# Shaping a minibinder against a bacterial peroxiredoxin

The target is a bacterial thioredoxin-dependent peroxiredoxin: MARLSNGQRFPNLQVPAVGGGTLNLPDDLAGQFGVVLIYRGSWCPYCNAQLAAFQRANDTLTALGVRVAALSSDDEEASRQLVESRRLGFPVGHSADIATVAEATGAYVNDEPHHLQSTGFVLAPDGTVLTAVYSSGAIGRLVPDDVAGLVRYIQEHS

The starting binder has 72 residues: GFYDVELNIYVNGEEIYDTEFFFAESDEEAIERAKEIAEEVAKYYGSDSYYFIADASVIGTGSSFRYEEEKR

Backbone model:
Amino acid sequence: MARLSNGQRFPNLQVPAVGGGTLNLPDDLAGQFGVVLIYRGSWCPYCNAQLAAFQRANDTLTALGVRVAALSSDDEEASRQLVESRRLGFPVGHSADIATVAEATGAYVNDEPHHLQSTGFVLAPDGTVLTAVYSSGAIGRLVPDDVAGLVRYIQEHS
Amino acid sequence: GFYDVELNIYVNGEEIYDTEFFFAESDEEAIERAKEIAEEVAKYYGSDSYYFIADASVIGTGSSFRYEEEKR
């Protein structure tokens, strides 16, 4: 599947949410800037560090008008443990269908073990993609300082 | 300016594709940031040797460049 281009509408995705209910993207983030974090799994130390960093930055991002959501193919129990251990205050989706997410977003997939690679999006308030971070490997990922910098840049030049 | 960068990193028989965006005060600073990313990826894949290509554009300006480097 093709990667999303800047200016494209983020595709409609629904996954179960930790704590109950459904994470509905992009609509759950609409009205403010959005960050969607597709992560590899709770077993990944780089993903744990990324999510913890976004949580530490959450007050700054909220003040800039940015809302964060994350999702993976992890099951409910693994995802719940991650949310609890990292004290995540933003929505976390679980049990995402790998093929569905990859086809919709162009996220890379690792075959063995089977999981999505880290993929991050910054969305405009209307749900269009402002920019994205794709990685075919284990390391590349969106970080909160770059989101804050981009949003400030956009606000200064609009 | 704010840079959008596509990285193709060749290390230890792997081809890794990453995209990045970040602030840099110059093209030279952006290149240094891209090198740091490539080095981190190479270390993960078990090597101090790598080759990378950075295709960069500066948001809002229409300016772009390509940089490539082989270490070792």

The site comprises a target strand (Thr131 to Ser135), the loop after it (including Ile139 and Arg141), and a helix bearing Asp146, Leu150 and Tyr153. The binder's second strand pairs with the backbone of target Tyr134 and Ser136. Binder Phe2 and Phe21 rest against the target helix, while the binder's first helix covers the loop.

All structures and outcomes here come from computation, and none from experiment. Each design is compared with the reference, the best design so far, and its substitutions are carried forward only if it comes out ahead.

## The binder helix and the paired strand

The first design combines Arg33→His and Glu40→Leu in the binder helix. Arg33 forms a salt bridge with target Asp146, and Glu40 lies against target Ile139. The prediction is essentially unchanged. His33 finds no steady partner and Leu40 only grazes Ile139, suggesting that neither original contact is essential.

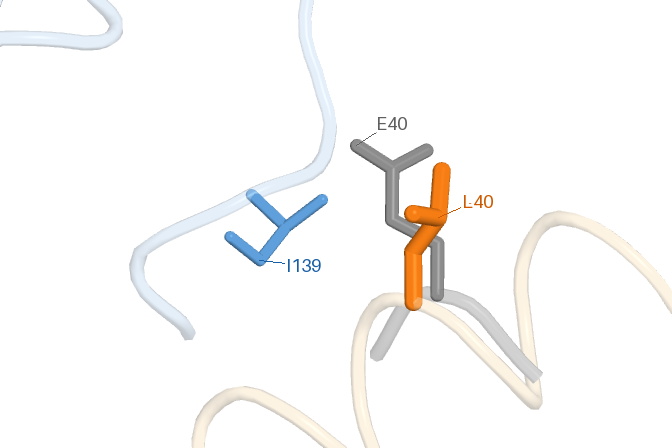
Glu40→Leu beside target Ile139, with the old side chain gray, the new one orange and the target blue. In every panel, a dashed line is a polar contact in that particular model; the text goes by what most predictions agree on, which may be fewer bonds.

Tyr44→Glu replaces a ring on the binder helix that rests on target Tyr46, Ala138 and Ile139. The design is predicted to bind far worse. Glu44 hydrogen-bonds to Tyr46 and still meets Ile139, but the rest of its packing disappears. A charged side chain probably cannot replace the ring's broad cover of this largely nonpolar patch.

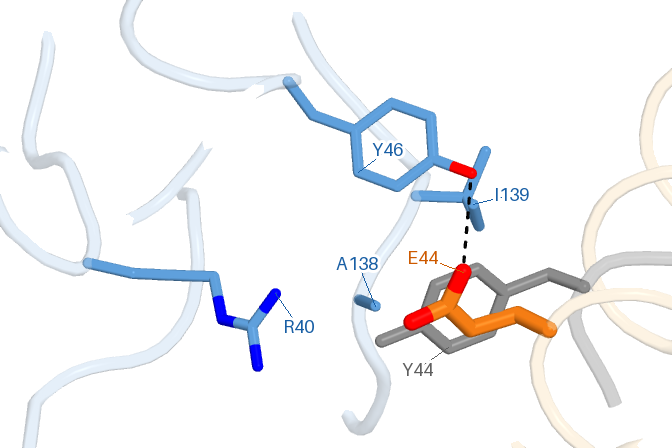
Tyr44→Glu with target Arg40, Tyr46, Ala138 and Ile139.

In the paired strand, Phe22→Tyr adds a hydroxyl to a ring that just brushes target Asp146. The design comes out level with the reference. Tyr22 stays equally peripheral, so the hydroxyl apparently has little to engage.

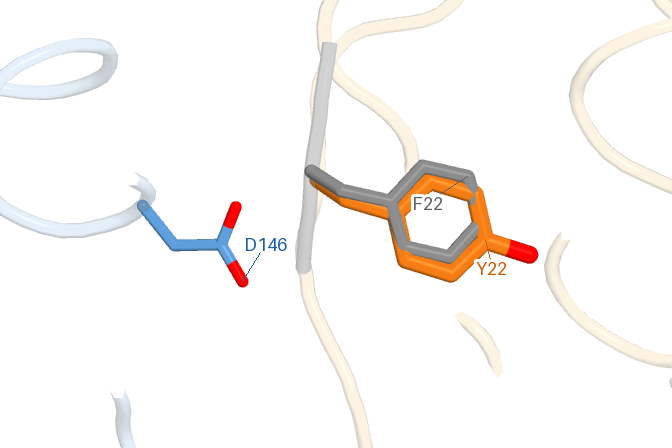
Phe22→Tyr near target Asp146.

Thr19→Ser trims a strand residue that hydrogen-bonds to the backbone of target Ala132 and Tyr134. The modelled interface holds steady. Ser19 keeps the bonds to Tyr134, and the methyl group and the bond to Ala132 seem dispensable.

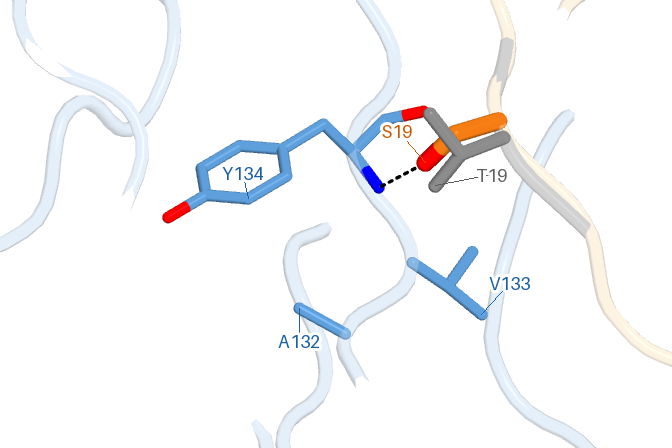
Thr19→Ser opposite target Ala132, Val133 and Tyr134.

Arg33→Asn puts a short amide in place of the salt-bridge partner of target Asp146. Predicted binding is about the same. Asn33 makes no lasting contact, and the bridge may be worth little because water competes for its charges.

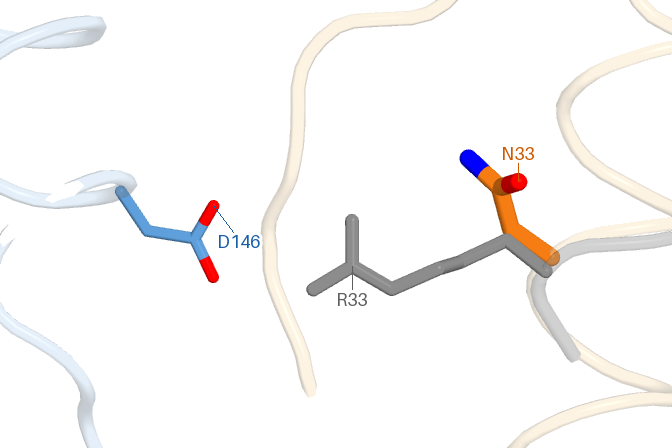
Arg33→Asn with target Asp146.

Thr19→Gln lengthens the side chain that reaches the backbone of target Ala132 and Tyr134. This design comes out behind in the prediction. Gln19 preserves the strand pairing and leans on Tyr134, but the side-chain hydrogen bonds vanish and binder Phe21 loses some packing. Since serine is tolerated, the position probably suits a small residue.

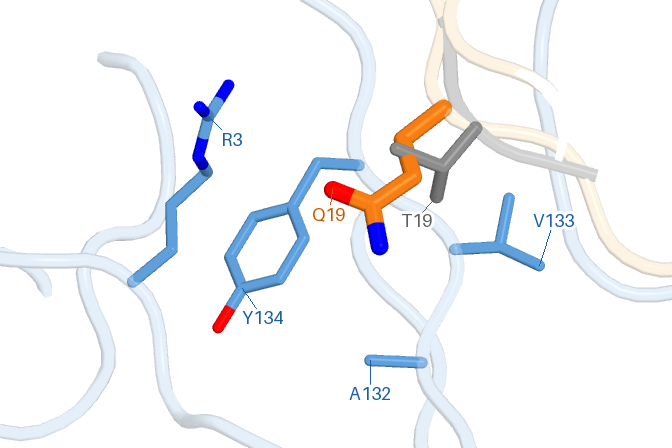
Thr19→Gln among target Arg3, Ala132, Val133 and Tyr134.

Arg33→Lys and Tyr45→Trp come together in the binder helix. Arg33 pairs with target Asp146, while Tyr45 skims target Gly137 and Ala138. The modelled interface deteriorates sharply. Neither new residue holds a steady contact, and binder Ile16 leaves target Gly137. The tolerance of position 33 makes the bulky tryptophan the likelier cause, though it is not tested alone.

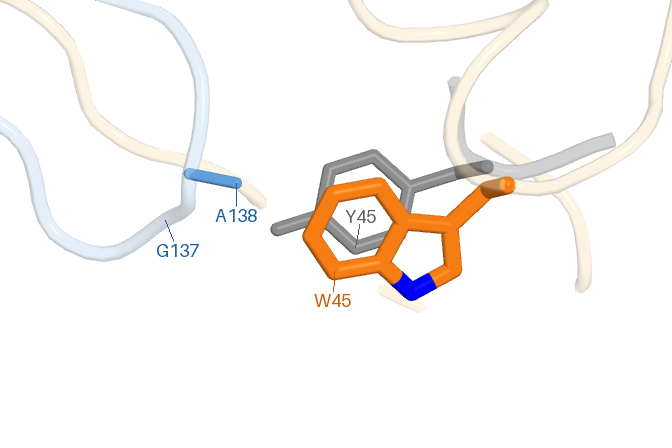
Tyr45→Trp beside target Gly137 and Ala138.

## The rim of the interface

Asp4→Thr, in the binder's first strand, is combined with Glu40→Val. Asp4 hydrogen-bonds to target Thr131, and Glu40 contacts target Ile139. The prediction hardly moves. Thr4 has no stable partner and Val40 scarcely reaches Ile139, so both original contacts appear minor.

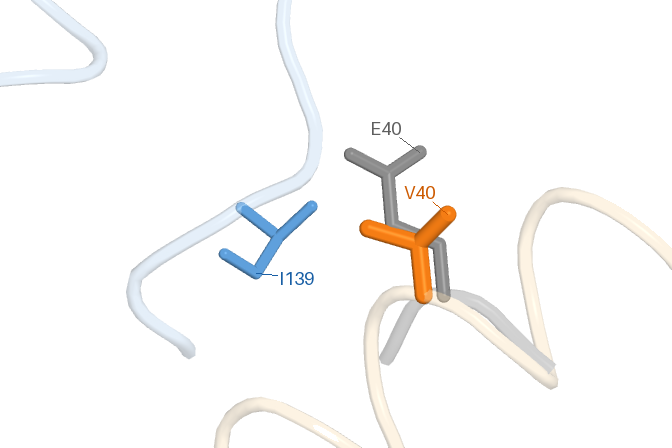
Glu40→Val next to target Ile139.

Glu15→Asp shortens a residue early in the paired strand that only grazes target Ser136. The design is predicted to bind about as well as the reference. Asp15 keeps the charge and the marginal contact, which probably explains the tie.

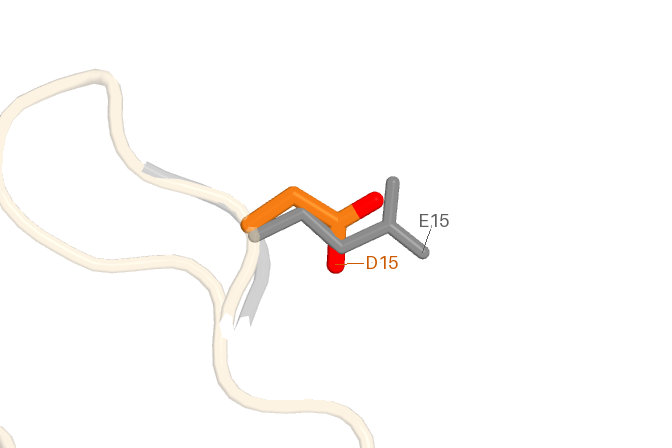
Glu15→Asp, with no target residue near enough to be drawn.

Ile16→Phe enlarges the neighboring side chain, which lies on target Gly137. Neither design leads in the prediction. Phe16 covers the same glycine, so either hydrophobic group seems to serve.

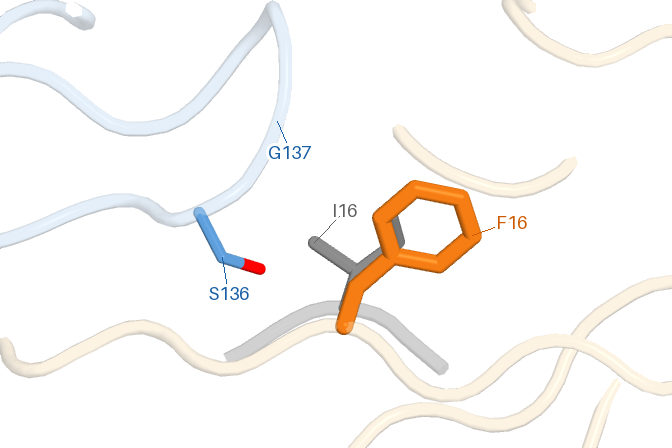
Ile16→Phe with target Ser136 and Gly137.

Glu15→Arg and Ile16→Arg alter both residues, the one brushing target Ser136 and the one covering target Gly137. The pair is predicted to bind worse. Arg15 and Arg16 make only glancing contact with target Tyr108 and Ser136, respectively, and the packing on Gly137 is gone. Lost hydrophobic contact or added positive charge could be responsible, and the two substitutions cannot be separated.

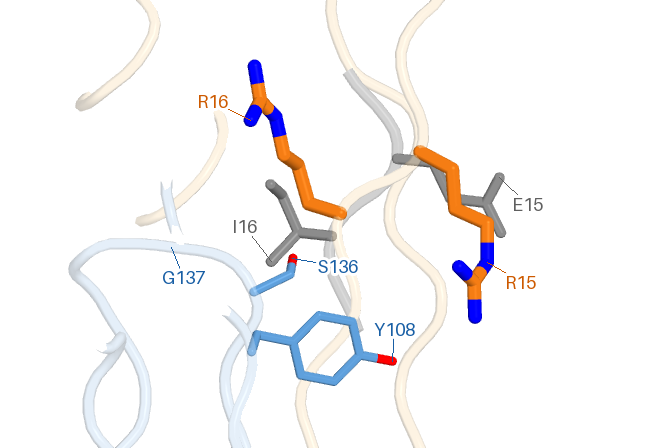
Glu15→Arg and Ile16→Arg near target Tyr108, Ser136 and Gly137.

Arg33→His, now alone, again replaces the partner of target Asp146. The modelled interface is about as good as before. His33 has no persistent contact, further evidence that this salt bridge is optional.

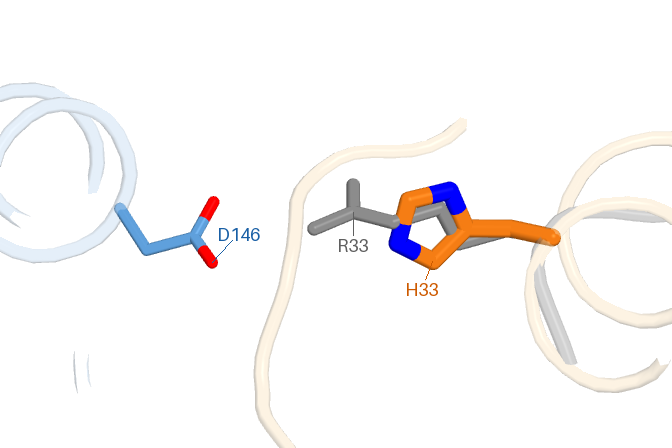
Arg33→His with target Asp146.

## The target loop

Asp18→Asn removes the charge from a strand residue that touches and hydrogen-bonds to target Ser135. The design comes out ahead in the prediction and becomes the reference. Asn18 keeps both contacts and adds a hydrogen bond to the backbone of target Ile139, plausibly because an amide can donate where a carboxylate cannot. The backbone of binder Phe23 also bonds to target Asp146. Binder Phe21 loses contact with target Val122, Val133 and Leu142, so that part of its packing appears expendable.

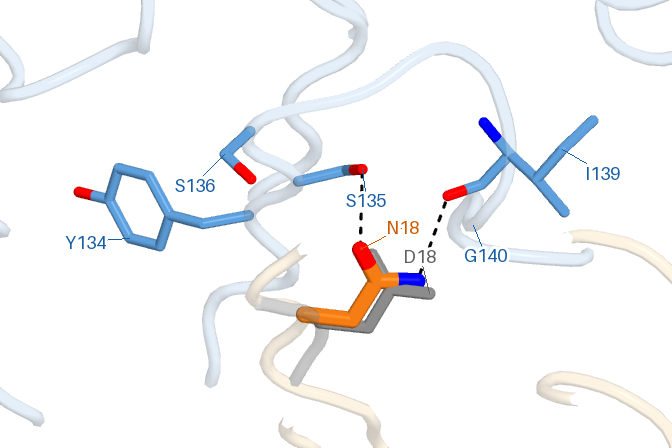
Asp18→Asn among target Tyr134, Ser135, Ser136, Ile139 and Gly140.

Val41→Asp places a charge where the binder helix rests on target Ile139. The modelled interface improves, and Asp41 joins Asn18 in the reference. Asp41 forms a salt bridge with target Arg141, which probably outweighs the lost nonpolar contact. Other contacts shift too: binder Glu6 pairs with target Arg3, while Asn18 gives up its bond to Ile139.

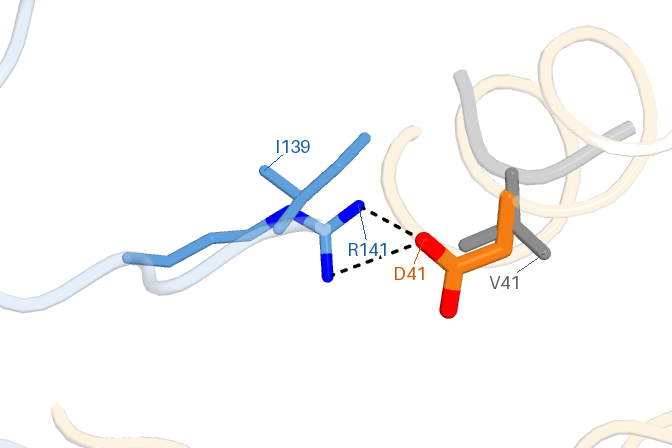
Val41→Asp with target Ile139 and Arg141.

## The target helix

Phe21→Leu shrinks a strand residue that sits against target Thr131, Asp146 and Leu150. The design falls far behind in the prediction. Leu21 retains only Leu150, and binder Asp4 and Glu6 lose their bonds to the target. Leucine is hydrophobic but seems too small to span the target's strand and helix as the ring does.

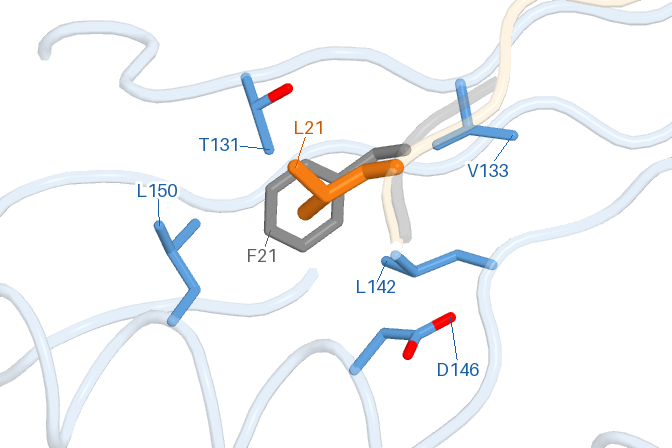
Phe21→Leu among target Thr131, Val133, Leu142, Asp146 and Leu150.

Phe22→Arg replaces the adjacent ring, which lightly touches target Asp146. This design is predicted to bind worse. Arg22 is just as marginal, so its own contacts do not explain the result. The cost may be indirect, since the salt bridge between binder Glu6 and target Arg3 is among the contacts lost elsewhere.

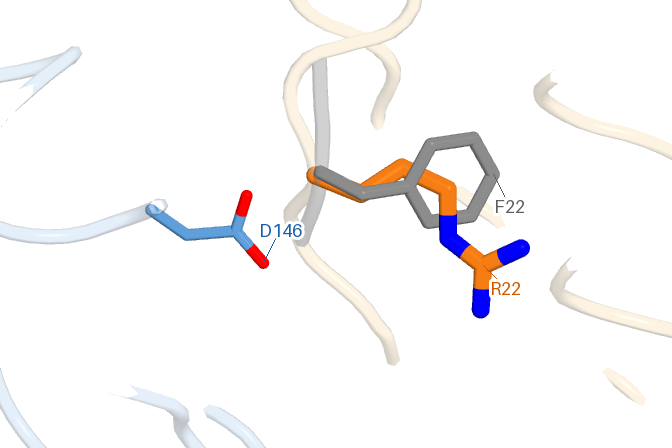
Phe22→Arg near target Asp146.

## Around target Ala138 and Arg141

Thr19→Ser and Glu20→Leu are made together in the paired strand. In the reference, Thr19 touches target Arg3 and bonds to the backbone of target Ala132 and Tyr134, while Glu20 forms a salt bridge with target Arg141. The design is predicted to bind better, and both substitutions are carried forward.

Ser19 maintains the strand pairing, and Leu20 lightly contacts target Val133, Tyr134, Gly140 and Arg141. In the binder helix, Arg33 pairs with target Asp146 and no longer sits near the like charge of Arg141, Ile37 meets target Ile139, and Asp41 bonds to the backbone of target Ala138. The gain may therefore come from a better-seated helix. Serine alone made no difference earlier, which points to Leu20 or the combination.

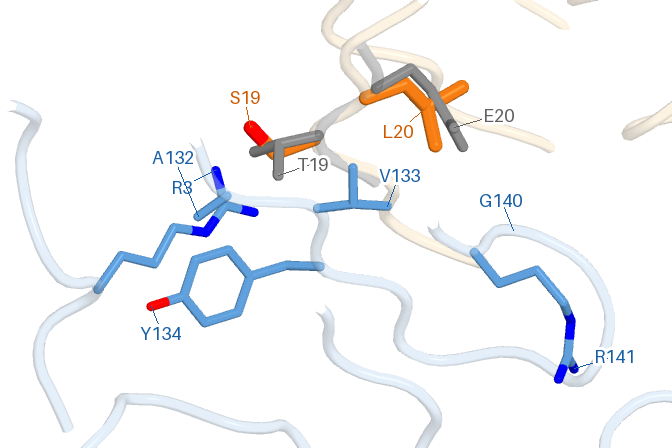
Thr19→Ser and Glu20→Leu with target Arg3, Ala132, Val133, Tyr134, Gly140 and Arg141.

Asp41→Asn neutralizes the helix residue that now bonds to the backbone of target Ala138 and lies against target Ile139. The modelled interface deteriorates greatly. Asn41 keeps the packing but loses the hydrogen bond, and contacts along the paired strand rearrange. With both valine and asparagine behind aspartate, the carboxylate probably matters, as a strong hydrogen-bond acceptor and as a negative charge near target Arg141.

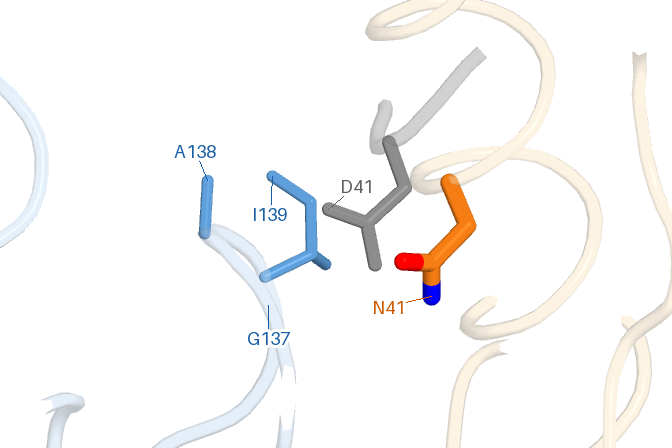
Asp41→Asn beside target Gly137, Ala138 and Ile139.

## The whole interface

The best design carries Asp18→Asn, Thr19→Ser, Glu20→Leu and Val41→Asp. It is predicted to bind far better than the starting binder, and its interface is modelled with confidence.

Its sequence is: GFYDVELNIYVNGEEIYNSLFFFAESDEEAIERAKEIAEEDAKYYGSDSYYFIADASVIGTGSSFRYEEEKR

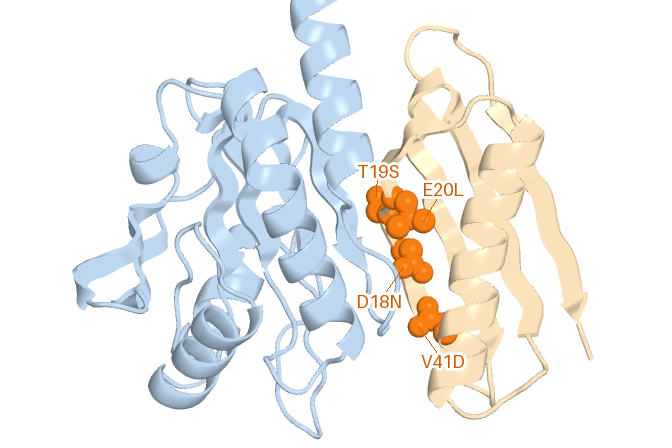
The whole complex, with the target pale blue, the binder pale orange and the side chains that differ from the start as orange spheres.

The predictions favor a binder strand paired with target Tyr134 and Ser136. That strand does best with a neutral amide at position 18, a small hydroxyl-bearing residue at 19 and an aromatic ring at 21, and leucine at 20 is favored in combination with Ser19. On the binder helix, the predictions favor a carboxylate at 41 facing the target loop and an aromatic ring at 44 against target Tyr46 and Ala138.

Binder positions 4, 33 and 40 appear permissive, and 15, 16 and 22 accept chemically similar residues. The models argue against glutamine at 19, leucine at 21, asparagine at 41 and glutamate at 44. They also disfavor Trp45 together with Lys33, and arginine at 22 or at both 15 and 16.